Molecular recognition of PurS by an antibody Fv

A surface that mixes acidic, basic and nonpolar side chains poses a problem of placement: a binder must cover the nonpolar groups without stranding the charges beside them. The site studied here was such a surface, spread over helix, strand and loop in the phosphoribosylformylglycinamidine synthase subunit PurS from Bradymonadales. All structures and changes in binding came from a computational model that judged predicted interfaces, and none was measured.

Target sequence: MPRARVLIHNRKGVFDPAGKVVEGGLERLGHQVKSVKVGKVIDLHFESGTSEEILAQVEKMCRELLVNPVIEDYVVEIEE

Starting heavy and light variable domains: VH: QVQLVQSGAEVKKPGSSVKVSCKASGYISIQLRINWVRQAPGQGLEWMGRVLVYIGLTDYAEKFKKRVTITADKSTSTAYMELSSLRSEDTAVYYCARPSNMDRALEYWGQGTLVTVSS VL: EIVLTQSPDFQSVTPKEKVTITCSANSAVVDVYWYQQKPDQSPKLWVHGTDDLVSGVPSRFSGSGSGTDFTLTINSLEAEDAATYYCHHGDWDTNTFGGGTKVEIK

The two are predicted to dock like this:
Amino acid sequence: MPRARVLIHNRKGVFDPAGKVVEGGLERLGHQVKSVKVGKVIDLHFESGTSEEILAQVEKMCRELLVNPVIEDYVVEIEE
Amino acid sequence: QVQLVQSGAEVKKPGSSVKVSCKASGYISIQLRINWVRQAPGQGLEWMGRVLVYIGLTDYAEKFKKRVTITADKSTSTAYMELSSLRSEDTAVYYCARPSNMDRALEYWGQGTLVTVSS
Amino acid sequence: EIVLTQSPDFQSVTPKEKVTITCSANSAVVDVYWYQQKPDQSPKLWVHGTDDLVSGVPSRFSGSGSGTDFTLTINSLEAEDAATYYCHHGDWDTNTFGGGTKVEIK
Repeated sequence: MPRARVLIHNRKGVFDPAGKVVEGGLERLGHQVKSVKVGKVIDLHFESGTSEEILAQVEKMCRELLVNPVIEDYVVEIEE
Repeated sequence: QVQLVQSGAEVKKPGSSVKVSCKASGYISIQLRINWVRQAPGQGLEWMGRVLVYIGLTDYAEKFKKRVTITADKSTSTAYMELSSLRSEDTAVYYCARPSNMDRALEYWGQGTLVTVSS
Repeated sequence: EIVLTQSPDFQSVTPKEKVTITCSANSAVVDVYWYQQKPDQSPKLWVHGTDDLVSGVPSRFSGSGSGTDFTLTINSLEAEDAATYYCHHGDWDTNTFGGGTKVEIK
């Protein structure tokens, strides 16, 4: 069963409230990090398709709905 | 080691076409995107377009979309940029470039291809 | 369409002095990228997303800015920093470069 994983994160310079909360929590626990970014993962399952067919569909879905191009970047991983 | 290797310099007549190739090697992903950027002598950088090599999906700069055709051969990880109806102002170094992972910055650049358009 | 305007076009600066390069967008952008280019060489990515120096870039460089106004600063100019610097904004379907700022050693 073909699958695509879309890994989405805010672009650098976009405020990331979840990342700030995690950063503060890590500091309170005694960890030092330069910064924290929190992203999202969208897993898509397909009935059928080659990696090429799936990538074409997923790229369209990202442009139309899954990813906000103003504030987010993404990576696609495909498994047939 | 990521590399982008371009085809050699060309001299062309006005009104003709040129096709420049760019072969990617090293880390290759299903999302390999090759951008084309030109630079006229003593001038700045000008983005022309891009191709997602694996599926041939293209985006073109408005200035060039009527004259440029960008194609790809996924089996060799090679992109091609063809510019038609050449004019003297098309004399430039043509670069290919690709972004780093999860970034829109153009981290890796080819060596550049000088195209000279003269009568 | 996003247009990036760099200022100044050219700077001749005494070694160890501060260099300031500005990049202004015609409407708000999330970030910009900076490139260094020396004569007869390909551009090199110099700063990721506004303020994140590429590995190997000297700490005398810094980037800053938000909205429409972005700055690349060299706080103590060295001879090897003489180059042309470009800002860049990228969208999924378009990319825009500033006109460049040439920095020379006086």

Residues are numbered sequentially along each chain, without an antibody numbering scheme. Each trial was made on the best design so far, called the parent sequence, and compared with it.

Trial 1. With heavy I55F, the predicted interaction with the target suffered badly. In the parent sequence, this CDR-H2 isoleucine lay against target helix residues E52, L55 and A56. The variant could not be placed on the target with confidence, so its contacts were unknown. Phenylalanine preserves nonpolar character, but its broad, rigid ring may have fitted poorly where a branched aliphatic group had sat.

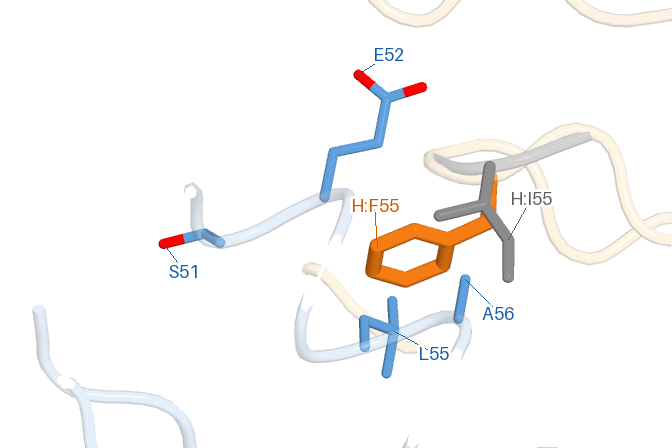
Heavy I55F, laid onto the parent pose near target E52, L55 and A56, with the old side chain gray, the new one orange and target residues blue. Dashes in these pictures mark polar contacts in a single prediction; the text goes by what most predictions agree on, which may be fewer bonds.

Trial 2. Heavy Q31Y + light H89E was expected to weaken binding. Heavy Q31, in CDR-H1, had hydrogen-bonded to target E59 and the backbone of V76 while resting on V75 and V76. Light H89, in CDR-L3, had only grazed target R11. No reliable pose emerged. Losing an amide that bridged helix and strand was a plausible cost, although the two changes were not separated.

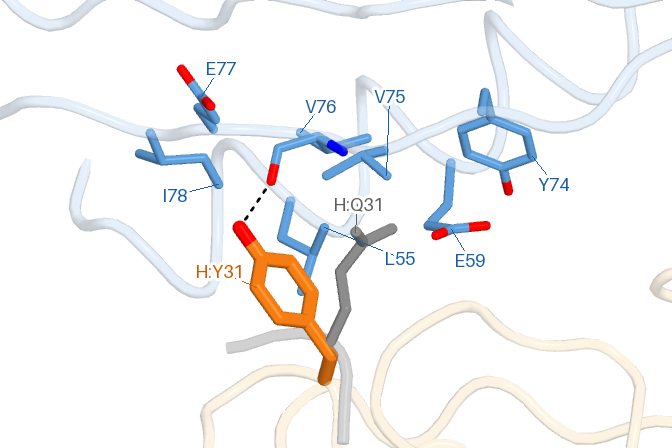
Heavy Q31Y beside target E59, V75 and V76.

Trial 3. Benchmarked against the parent sequence, heavy L52R + heavy R104Y ranked far lower for predicted binding. Heavy L52, in CDR-H2, had leaned on target E59. Heavy R104, in CDR-H3, had formed a salt bridge with target D73 and hydrogen bonds to the backbone of P69 and E72, despite lying near the positive R11. Tyrosine could not reproduce that network, and an arginine offered near E59 evidently did not compensate. The variant's pose remained uncertain.

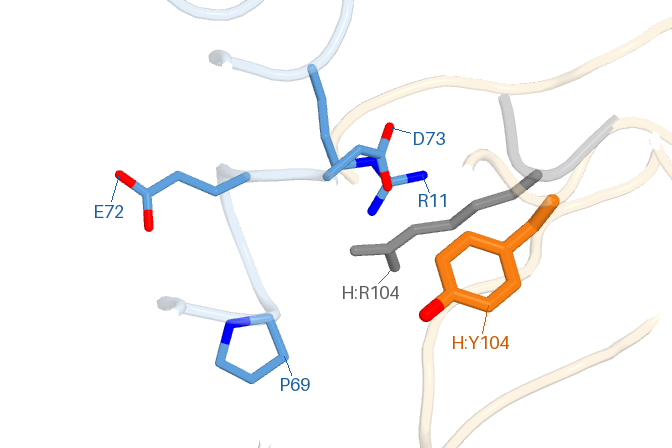
Heavy R104Y, laid onto the parent pose near target R11, P69, E72 and D73.

Trial 4. For heavy L52I + heavy I55Y + light D31H, modelled affinity was sharply lowered. The heavy changes altered two aliphatic contacts with the target helix, while the CDR-L1 change removed the carboxylate that had paired with target R11. No dependable complex was obtained. A second aromatic at heavy 55 echoed the first trial, but any of the three changes could have contributed.

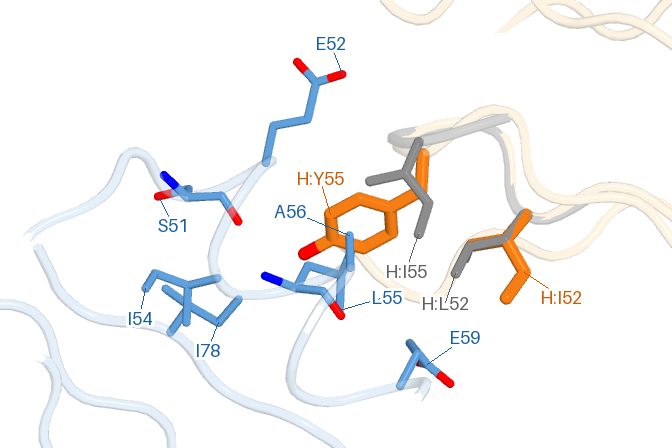
Heavy I55Y + heavy L52I, laid onto the parent pose near target E52, L55, A56 and E59.

Trial 5. With heavy Q31W + light D31Q + light D52W, the computed interaction suffered greatly. An indole replaced the amide that had bonded to target E59 and V76, and another replaced the CDR-L2 aspartate lying against target K12. Light D31 also lost the charge it had presented to target R11. Added bulk and reduced charge complementarity were both possible causes, which the unresolved pose could not distinguish.

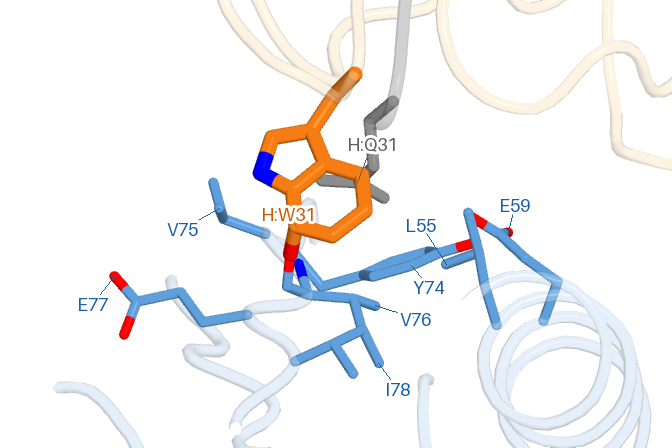
Heavy Q31W beside target E59, V75 and V76.

Trial 6. The expectation for heavy R104Q + light Y33F + light D52R was weaker binding. Glutamine could still donate hydrogen bonds, but could not form a salt bridge with target D73. Light Y33, in CDR-L1, had made only marginal contact with target R11, and the change at light 52 put a positive charge where the parent sequence met target K12. The electrostatics thus appeared less favorable at two places, though no trustworthy pose supported this reading.

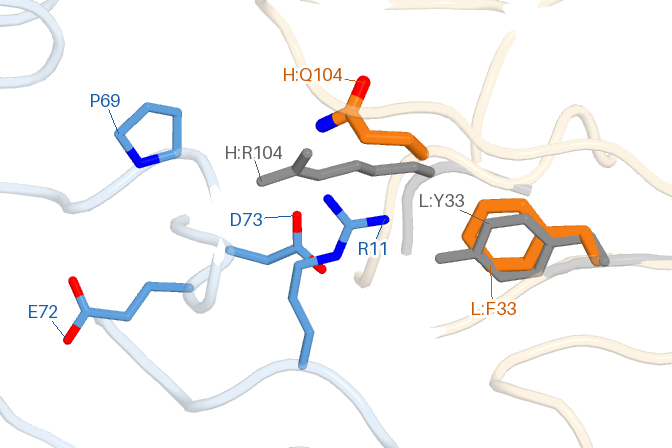
Heavy R104Q + light Y33F near target R11, P69, E72 and D73.

Trial 7. Set against the parent sequence, heavy S29Y + light D31L + light D52E ranked higher for predicted binding. Light L31 gave up the salt bridge with target R11 and instead lay against R11 and G13, while light Y33 gained a hydrogen bond to R11. The longer light E52 formed a salt bridge with target K12, which light D51 relinquished. Light H48 also met K12 and heavy M102 reached target I8, whereas light V30 left target V14. Heavy 29, in CDR-H1, made no lasting contact as either residue. The basic loop seemed to accept nonpolar contact combined with polar partners, but no single change could be credited. All three were carried forward.

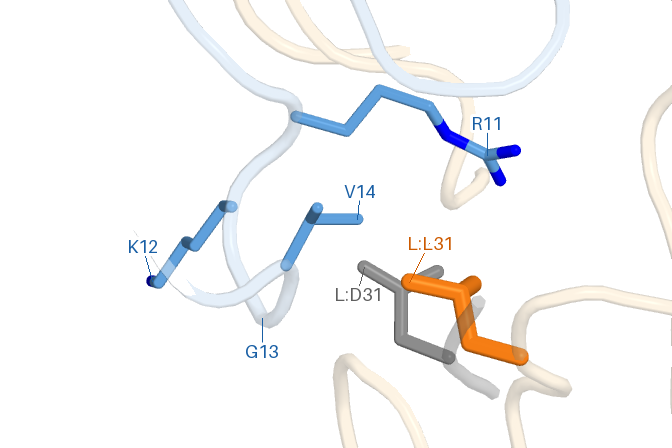
Light D31L beside target R11, K12, G13 and V14.

Trial 8. For heavy Q31N + heavy E107A, predicted affinity was raised. The shorter amide kept its hydrogen bond to the backbone of target V76 and its contact with V75, but lost the bond to E59. Heavy 107, in CDR-H3, had no persistent contact with the target before or after. The contacts therefore did not explain the gain. Both changes entered the parent sequence.

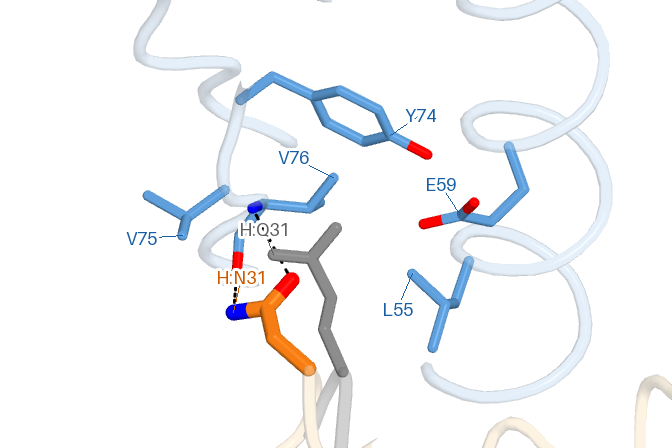
Heavy Q31N beside target E59, V75 and V76.

Trial 9. Under heavy N31V + heavy M102Y + heavy R104Y, the modelled interaction suffered severely. Valine had no side-chain group to bond with the target V76 backbone. Heavy M102, in CDR-H3, had spread across target I8, H9, D73, Y74 and V75, where a rigid ring might have been harder to accommodate. The arginine paired with target D73 was also gone. No convincing pose was found, and the loss could not be apportioned.

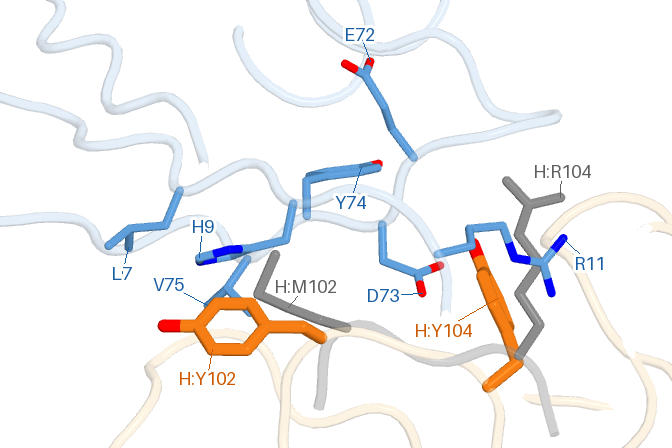
Heavy M102Y + heavy R104Y near target H9, R11, D73, Y74 and V75.

Trial 10. Heavy L52S was expected to weaken binding greatly. In the parent sequence, the leucine covered parts of target L55 and E59. Serine was probably too short and polar to replace that cover, and the variant's position on the target was uncertain. Even beside a glutamate, a nonpolar side chain can be useful, because the carbon stem of the acid offers a surface for packing.

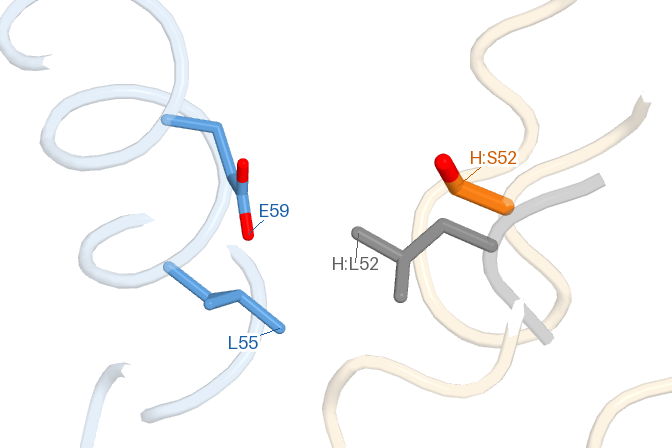
Heavy L52S beside target L55 and E59.

Trial 11. Benchmarked against the parent sequence, heavy M102G ranked far higher for predicted binding. The methionine's broad contact with the target strands disappeared, and the backbone of G102 hydrogen-bonded to target H9. Heavy N31 gained a bond to target E59 and contact with V76, giving up V75 and its bond to the V76 backbone. Heavy R33 lost its bond to target Y74. Removing the side chain may have let CDR-H3 approach more closely or adopt a more suitable conformation. The glycine was carried forward.

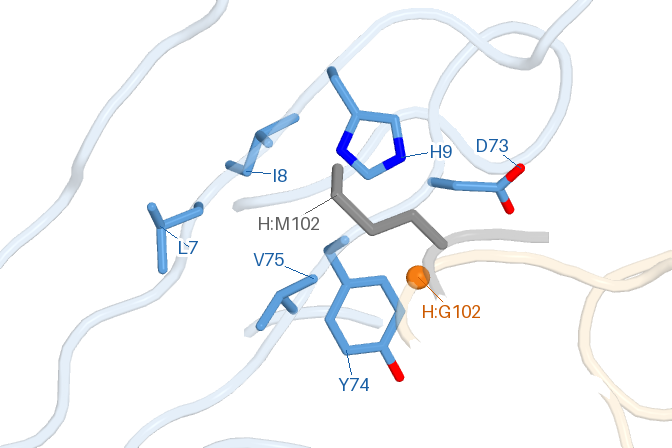
Heavy M102G beside target I8, H9, D73, Y74 and V75.

Trial 12. For heavy Y54F, computed affinity was neither appreciably raised nor lowered. Both rings lay against target S51, E52 and L55, suggesting that this CDR-H2 position worked through its aromatic surface and owed little to the hydroxyl. The parent sequence kept its tyrosine.

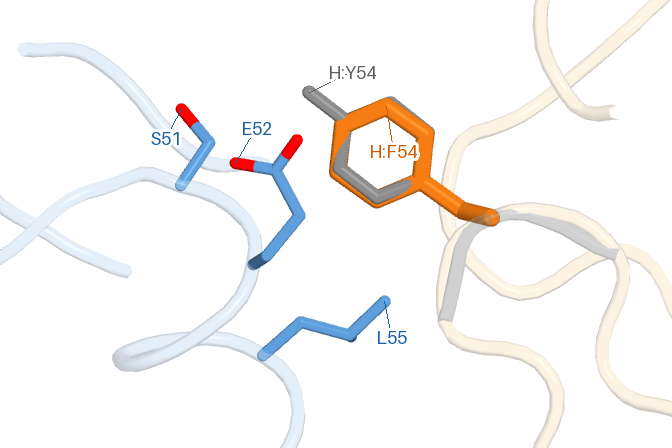
Heavy Y54F beside target S51, E52 and L55.

Trial 13. With heavy R104Y alone, the predicted interaction suffered heavily. The tyrosine only brushed target R11 and D73, forfeiting the salt bridge to D73 and the hydrogen bonds to the backbone of P69 and E72. Nearby, heavy G102 lost its bond to target H9, and heavy N101 left V75. Renewed contacts of heavy N31 with target V75 and V76, and added packing of heavy K74 on target E52, did not compensate. The arginine appeared to anchor CDR-H3, a role worth more than any repulsion from R11.

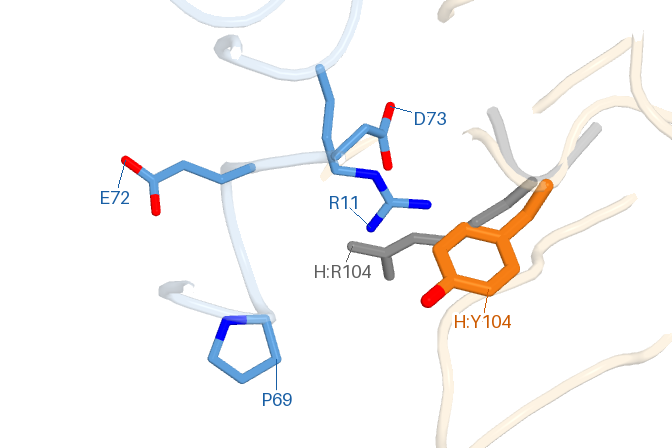
Heavy R104Y beside target R11, P69, E72 and D73.

Trial 14. The expectation for light L31Y was much weaker binding. The leucine had simply rested on target R11, whereas the tyrosine touched both R11 and K12 and hydrogen-bonded to their backbone. These richer contacts did not account for the outcome. Fitting the ring may have imposed strain or a desolvation cost on the loop.

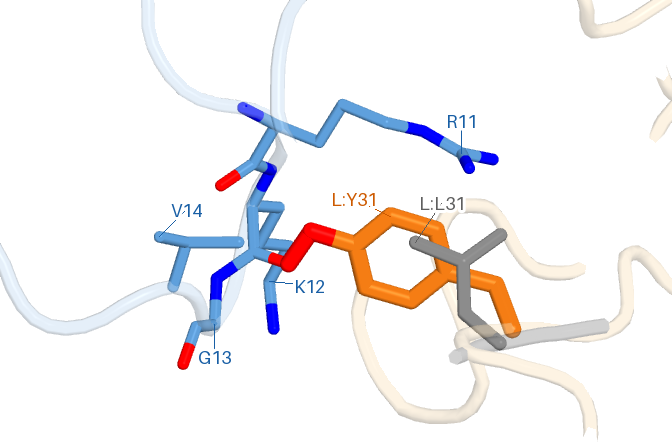
Light L31Y beside target R11, K12 and G13.

Trial 15. Set against the parent sequence, heavy G102L ranked far lower for predicted binding. The leucine lay on target H9, D73, Y74 and V75, much as methionine had, in place of the backbone bond to H9. Heavy N31 lost its bond to target E59 and returned to V75 and the V76 backbone, while heavy R33 regained target Y74. This near reversal of trial 11 supported the inference that a bulky side chain here held the loop in a less favorable arrangement.

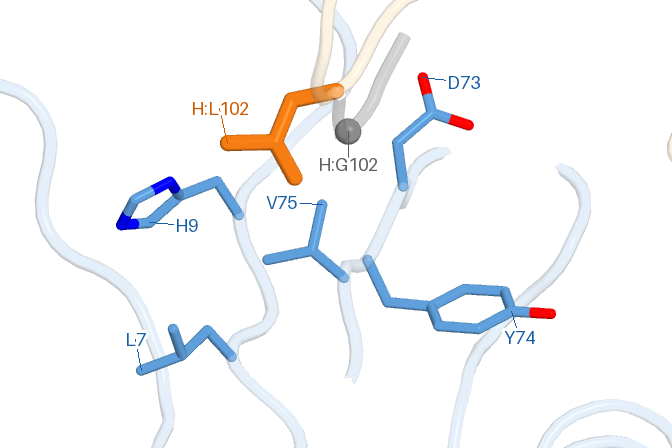
Heavy G102L beside target H9, D73, Y74 and V75.

The best design overall was that of trial 11, which carried heavy S29Y + Q31N + M102G + E107A and light D31L + D52E. Its predicted binding was far better than that of the starting design, and its interface was modelled with confidence.

Final sequence: VH: QVQLVQSGAEVKKPGSSVKVSCKASGYIYINLRINWVRQAPGQGLEWMGRVLVYIGLTDYAEKFKKRVTITADKSTSTAYMELSSLRSEDTAVYYCARPSNGDRALAYWGQGTLVTVSS VL: EIVLTQSPDFQSVTPKEKVTITCSANSAVVLVYWYQQKPDQSPKLWVHGTDELVSGVPSRFSGSGSGTDFTLTINSLEAEDAATYYCHHGDWDTNTFGGGTKVEIK

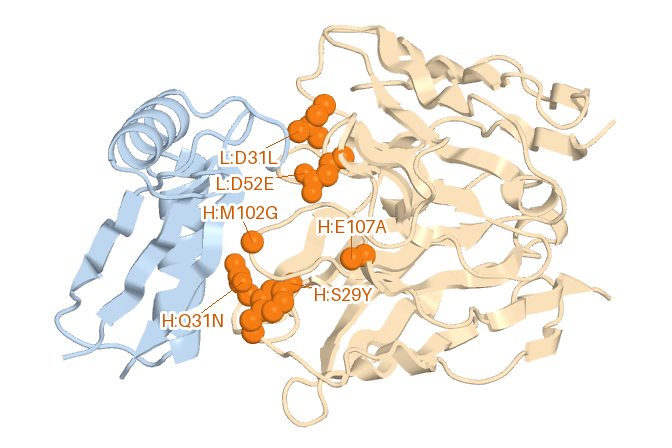
The final complex, with the target pale blue, the binder pale orange and the side chains that differ from the start as orange spheres.

Along the target helix, the predictions favored aliphatic side chains at heavy 52 and 55, and accepted either tyrosine or phenylalanine at heavy 54. Heavy I30 covered target L55, V76 and I78, and light W92 covered C62, R63, V67, P69 and Y74. Salt bridges joined heavy R33, heavy K74 and light D93 to target E59, E52 and R63, respectively, although these five binder positions were never varied.

At the strands, the clearest preferences were glycine at heavy 102, with its backbone bonded to target H9, and arginine at heavy 104, engaging target D73 and the backbone of P69 and E72. With less certainty, since these changes came in groups, the predictions favored a small amide at heavy 31, leucine at light 31 against target R11, and glutamate at light 52 opposite target K12. They argued against aromatic rings at heavy 55, heavy 104 and light 31, against serine at heavy 52, and against bulk at heavy 102, even where a larger side chain touched more of the target.